An antibody Fv against a RelE/ParE family toxin

The target was a type II toxin-antitoxin system RelE/ParE family toxin from Embleya hyalina.

Target sequence: MSYAVAYAPAAEVELRRLGPDPLRAFERGMGVLARDPYGHGSGPARAGYEDCRDATVADVVIRYEVSKSVLRVTVVRATPSPF

Starting antibody, numbered sequentially along each chain: VH: QVQLQESGPGLVKPSQTLSLTCTVSGGSLTNRNYAWSWIRQPPGKGLEWIGVINHKGKTYYSPSLKSRVSISWDTSKNQFSLKLSSVTPADTAVYYCARLRIDGFDVHFDYWGQGTMVTVSS VL: QSALTQPPSVSGTPGQSVTISCAGANNNNDIGEYVSWYQQLPGTAPKLMIYKNSERPSGIPDRFSGSKSGNTASLTISGLQAEDEADYYCASYAGNHRMVFGTGTKLTVL

Every structure and outcome here is a computed prediction, with no experiment behind it.

Round 1. We begin with heavy-chain Lys56Tyr + light-chain Tyr34Phe. The lysine formed a salt bridge with target Asp59, and the tyrosine hydrogen-bonded to target Arg63 and the Ala45 backbone. For predicted binding, the pair was inconsequential, so the starting design remained the parent. Both new rings only grazed their partners, while heavy-chain Asn54 gained a hydrogen bond to the target's Phe83 backbone. The lost polar links were apparently dispensable or compensated.

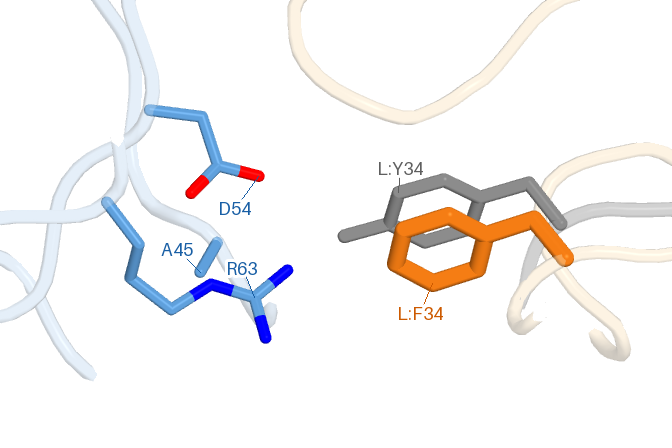
Light-chain Tyr34Phe near target Ala45, Asp54 and Arg63, with the old side chain gray, the new one orange and target residues blue. Only one of the repeated predictions is pictured each time, with dashes for its possible hydrogen bonds; the discussion ignores those that don't recur across predictions.

Round 2. Next came heavy-chain Phe105Glu + light-chain Glu55Asp. Phe105, in CDR-H3, lay across target Asp54, Val61, Ile62, Arg63, Arg77 and Thr79; Glu55 just brushed target Ala47. The computed call was worse. Glu105 kept target Val61 and Thr79, hydrogen-bonding to the latter, and made a salt bridge with Arg77. Light-chain Asp55 had no lasting contact, and light-chain Tyr34 lost its hydrogen bonds. Probably a charge pair could not repay the ring's broad packing, though two replacements were involved.

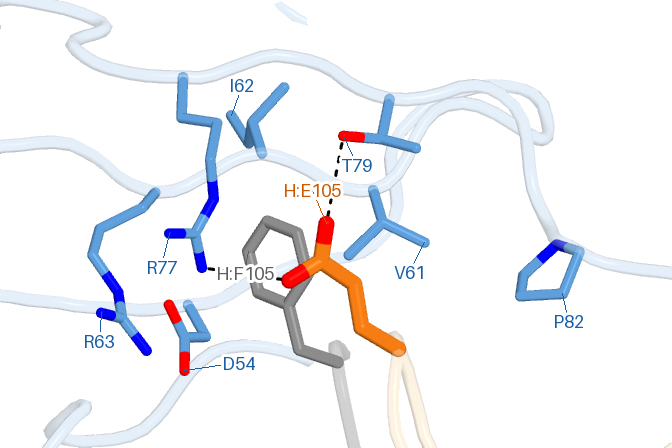
Heavy-chain Phe105Glu among target Val61, Arg63, Arg77 and Thr79.

Round 3. Here we had heavy-chain Asn54Tyr + light-chain Tyr34Gln + light-chain Tyr93Asn. Asn54 rested on target Phe83, Tyr34 bonded to target Ala45 and Arg63, and Tyr93 covered target Pro82 and Phe83. What these did to modelled binding was weaken it greatly. Tyr54 still met target Phe83, but Gln34 lost contact and Asn93 kept only Pro82. Heavy-chain Trp49 and Lys56 also lost their partners. Trading two rings for smaller polar groups may have hurt, but no single replacement can be blamed.

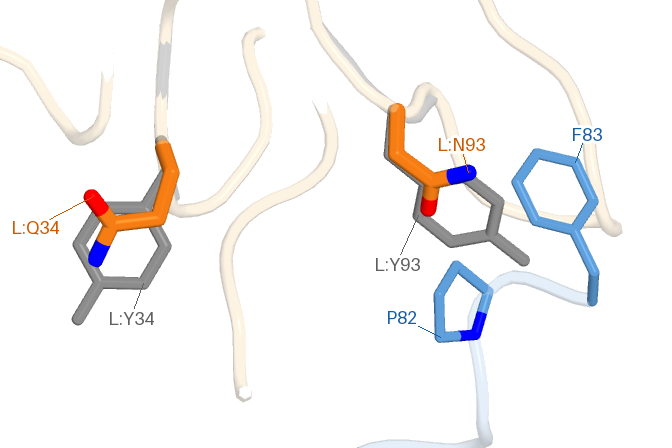
Light-chain Tyr93Asn + Tyr34Gln with target Pro82 and Phe83, the old binder overlaid on the new pose.

Round 4. Light-chain Tyr93Met, on its own, replaced the CDR-L3 ring lying against target Pro82 and Phe83. The model reported essentially unaltered binding, and the parent stayed. Methionine reached both residues, with small gains and losses nearby. This suggests that a sizeable nonpolar side chain was enough here, aromatic or not.

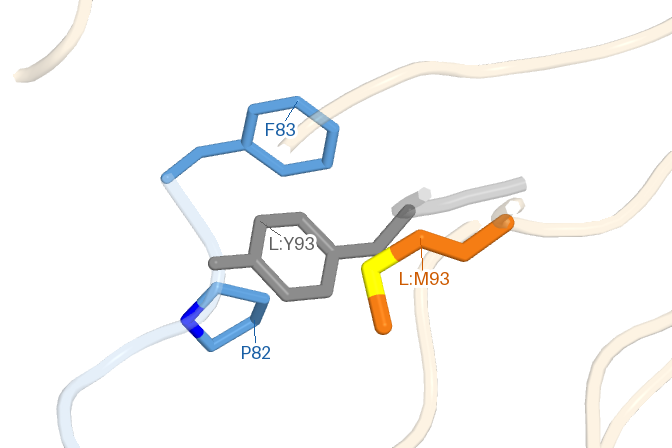
Light-chain Tyr93Met beside target Pro82 and Phe83.

Round 5. Heavy-chain Phe105Asp took us back to the ring spanning the target's strands around Val61 and Arg63. Afterwards, the binder was predicted to hold on more loosely than the parent. Aspartate paired with target Arg77 but packed only against Val61. Light-chain Tyr34 again lost its hydrogen bonds, and heavy-chain Ile102 left target Phe83. So even beside arginines, this spot seemed to prefer a broad nonpolar surface to an acid.

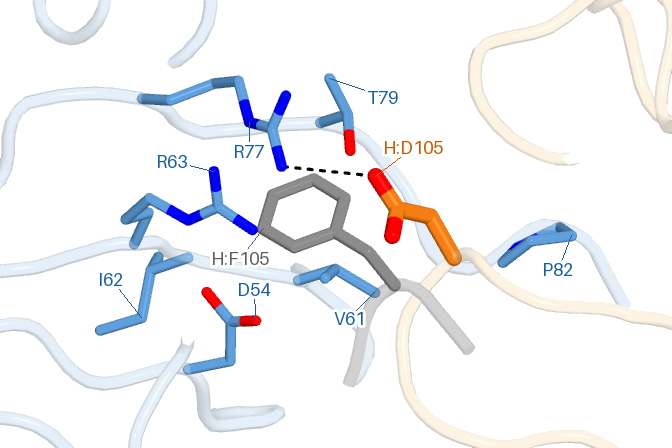
Heavy-chain Phe105Asp among target Asp54, Val61, Arg63 and Arg77.

Round 6. Now take heavy-chain Asp106Asn + light-chain His97Arg. Asp106 had no stable target contact; His97 hydrogen-bonded to the target's Pro82 backbone and leaned on Phe83. Predicted affinity turned out about unchanged, and neither was kept. Asn106 stayed out of contact, while Arg97 bonded to the target's Ser81 and Pro82 backbones and packed on Pro82 and Phe83. Perhaps the extra bond merely replaced one to water.

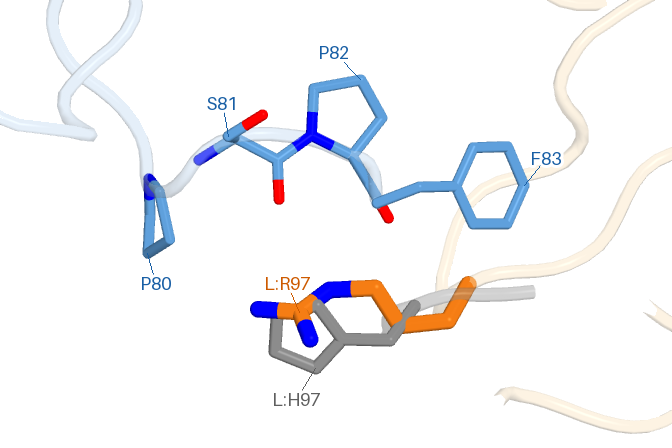
Light-chain His97Arg beside target Ser81, Pro82 and Phe83.

Round 7. Heavy-chain Val107Phe enlarged a CDR-H3 residue that touched target Pro82 and Phe83. For binding, it was predicted to be beneficial, and this design became the parent. The partners stayed the same, but a flat ring probably covered the proline and phenylalanine more fully than valine could. Elsewhere, heavy-chain Arg32 gained a salt bridge to target Asp59, light-chain His97 settled against target Pro82, and heavy-chain Trp49 left target Phe83.

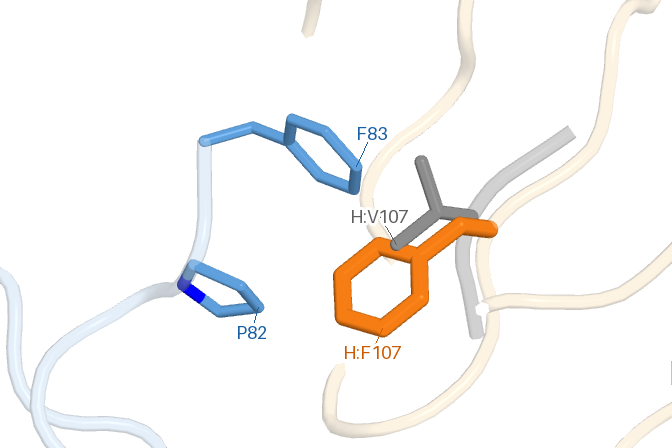
Heavy-chain Val107Phe against target Pro82 and Phe83.

Round 8. This round combined heavy-chain Gly104His + light-chain Ile31Phe + light-chain Tyr93Leu. Gly104 skimmed target Asp54, Thr56 and Val61, Ile31 made no regular contact, and Tyr93 lay on target Pro82 and Phe83. The computed call was better, and all three were carried forward. His104 hydrogen-bonded to the target's Gly41 and Thr56 backbones and the Thr56 side chain, and packed along Asp54, Ala55 and Thr56. Phe31 reached target Val61, Thr79 and Pro82, and Leu93 kept the tyrosine's partners. Two underused positions now engaged the target, plausibly outweighing lost contacts from heavy-chain Arg32 and Ile102, though the credit belongs to the set.

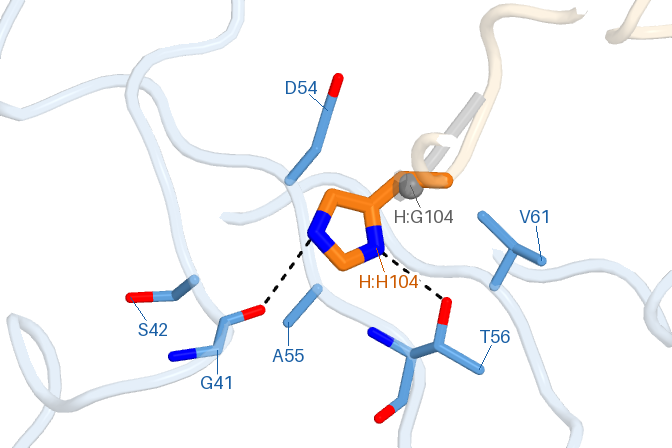
Heavy-chain Gly104His near target Gly41, Asp54, Ala55 and Thr56.

Round 9. Then came heavy-chain Asn54Phe + Phe105Asn. Asn54 sat against target Phe83, and Phe105 against target Asp54, Val61, Ile62, Arg63 and Arg77. Their effect on modelled binding was to weaken it sharply. Phe54 retained its partner, but Asn105 kept only target Val61. Light-chain Phe31 picked up both target arginines, while heavy-chain Lys56 and light-chain Glu33 each lost a salt bridge. Losing the ring at 105 was again a likely cause, although bulk at 54 may have contributed.

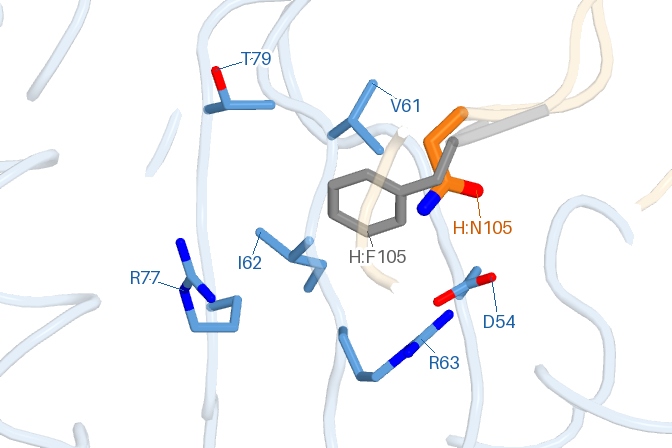
Heavy-chain Phe105Asn among target Asp54, Val61, Ile62, Arg63 and Arg77.

Round 10. Light-chain Asn29Ser changed a CDR-L1 residue with no persistent target contact. The model gave much the same binding, and the parent stood. Serine made no contact either, so presumably the target had little to notice.

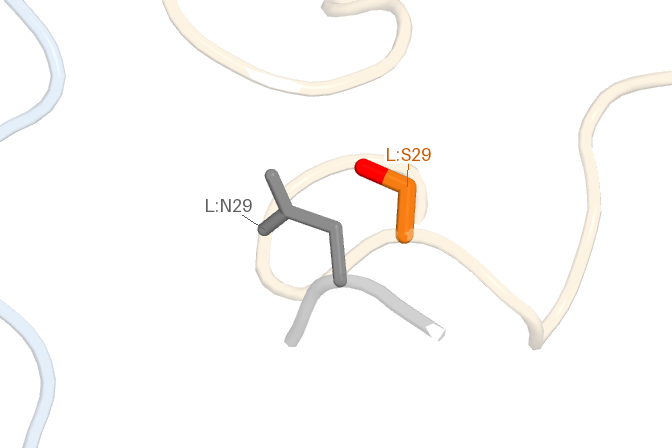
Light-chain Asn29Ser, with no target residue close enough to draw.

Round 11. Consider heavy-chain Asp103Leu + light-chain His97Arg. Asp103 had no steady partner, while His97 packed on target Pro82 and bonded to its backbone. With these, the binder was expected to hold on more tightly than the parent, and both were kept. Yet Leu103 made no contact, Arg97 repeated the histidine's interactions, and heavy-chain His104 stopped packing on target Thr56. The contacts did not explain the gain. Removing an acid near the target's aspartates might have helped, but that is conjecture.

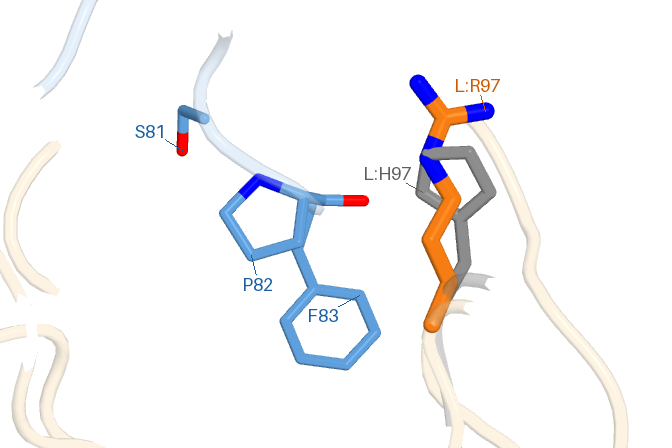
Light-chain His97Arg alongside target Ser81, Pro82 and Phe83.

Round 12. Heavy-chain His104Lys replaced the residue that bonded to target Gly41 and Thr56 and rested on Asp54 and Ala55. Predicted affinity turned out far lower. Lysine preserved the packing and the Gly41 bond but lost the bonds to target Thr56. Histidine's compact ring, able to donate and accept hydrogen bonds, probably fitted in a way a flexible amine could not.

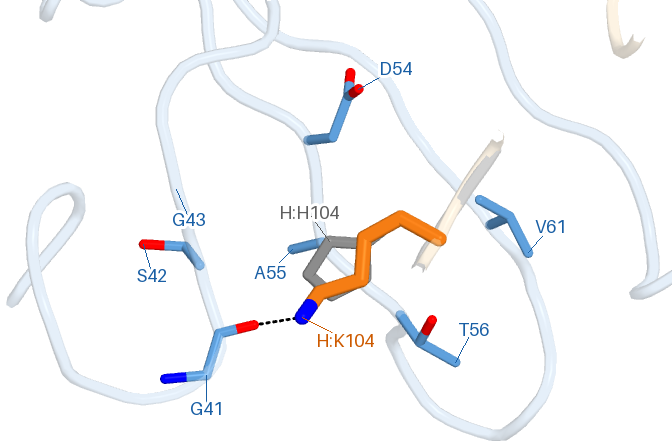
Heavy-chain His104Lys near target Gly41, Asp54, Ala55 and Thr56.

Round 13. Heavy-chain Leu103Glu + His104Gly changed the non-contacting leucine and that same histidine. For predicted binding, this was very harmful. Glu103 found no partner, and Gly104 only skirted target Asp54, Ala55, Thr56 and Val61. Losing the histidine's bonds was the likely cost, in line with round 12, though restoring an acid at 103 could have added to it.

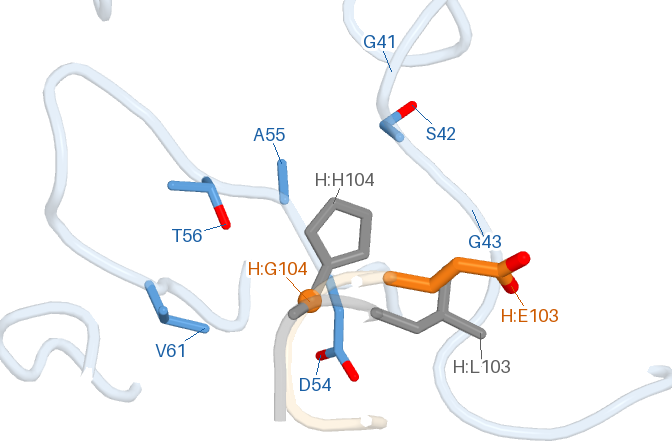
Heavy-chain Leu103Glu + His104Gly near target Gly41, Asp54, Ala55 and Thr56.

Round 14. Heavy-chain Phe107Leu exchanged the ring on target Pro82 and Phe83 for a branched side chain. The computed call was much worse. Leucine touched both residues, but heavy-chain His104 lost its backbone bonds to target Gly41 and Thr56 and its packing on Ala55. New contacts from heavy-chain Arg32 and Trp49 did not compensate. The ring may therefore have both covered the target and braced CDR-H3.

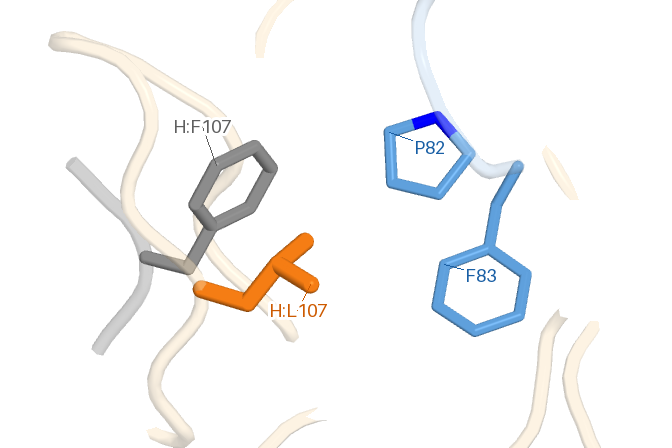
Heavy-chain Phe107Leu against target Pro82 and Phe83.

Round 15. Heavy-chain Tyr60Arg altered a CDR-H2 residue that packed against target Phe83. Its modelled effect was to weaken binding, so the parent stayed. Arg60 still touched Phe83 and bonded to the target's Pro82 backbone, while light-chain Arg97 switched from that backbone to Ser81. Two arginines may have competed there, and tyrosine was probably the better wall for a phenyl ring.

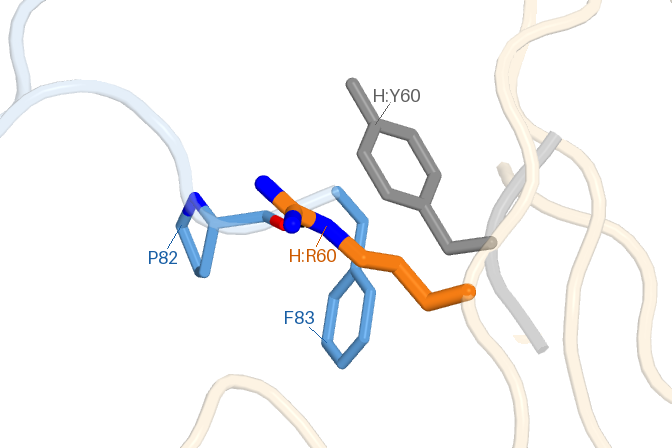
Heavy-chain Tyr60Arg beside target Pro82 and Phe83.

The best design was thus the one from round 11, carrying heavy-chain Asp103Leu + Gly104His + Val107Phe and light-chain Ile31Phe + Tyr93Leu + His97Arg. It was predicted to bind far better than the start, with a confidently modelled interface.

Final sequence: VH: QVQLQESGPGLVKPSQTLSLTCTVSGGSLTNRNYAWSWIRQPPGKGLEWIGVINHKGKTYYSPSLKSRVSISWDTSKNQFSLKLSSVTPADTAVYYCARLRILHFDFHFDYWGQGTMVTVSS VL: QSALTQPPSVSGTPGQSVTISCAGANNNNDFGEYVSWYQQLPGTAPKLMIYKNSERPSGIPDRFSGSKSGNTASLTISGLQAEDEADYYCASLAGNRRMVFGTGTKLTVL

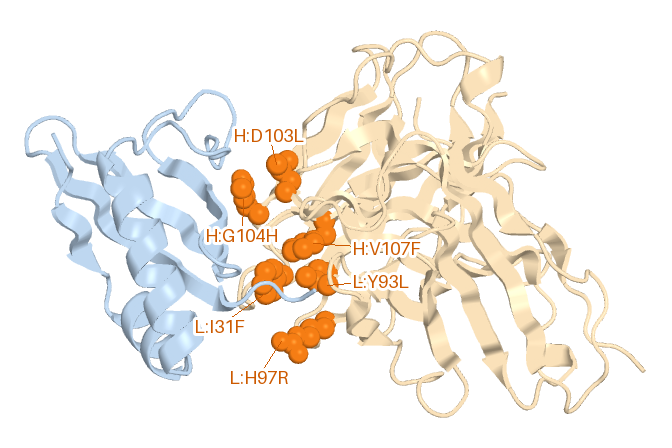
The whole final complex, target pale blue and binder pale orange, with side chains differing from the start as orange spheres.

So what did this target want? The predictions favored a largely nonpolar cradle for its Pro82 and Phe83, with aromatic rings at heavy-chain 107 and 60. Heavy-chain Val52, Asn54 and Leu100 and light-chain Phe31 and Met99 completed it, along with light-chain 93, where tyrosine, methionine or leucine served. They also favored heavy-chain Phe105 across the target's strands, and heavy-chain His104 bonding to target Gly41 and Thr56.

Around these anchors, light-chain Glu33 paired with target Arg63 and Arg77, though its role went untested. The polar links of heavy-chain Lys56 and light-chain Tyr34 seemed more negotiable.

The predictions argued against acids or small polar residues at heavy-chain 105, lysine or glycine at 104, smaller aliphatic residues at 107 and arginine at 60. Rings at heavy-chain 54 were also suspect, though never tried alone. Above all, they discouraged giving up a well-seated ring for one new salt bridge or hydrogen bond.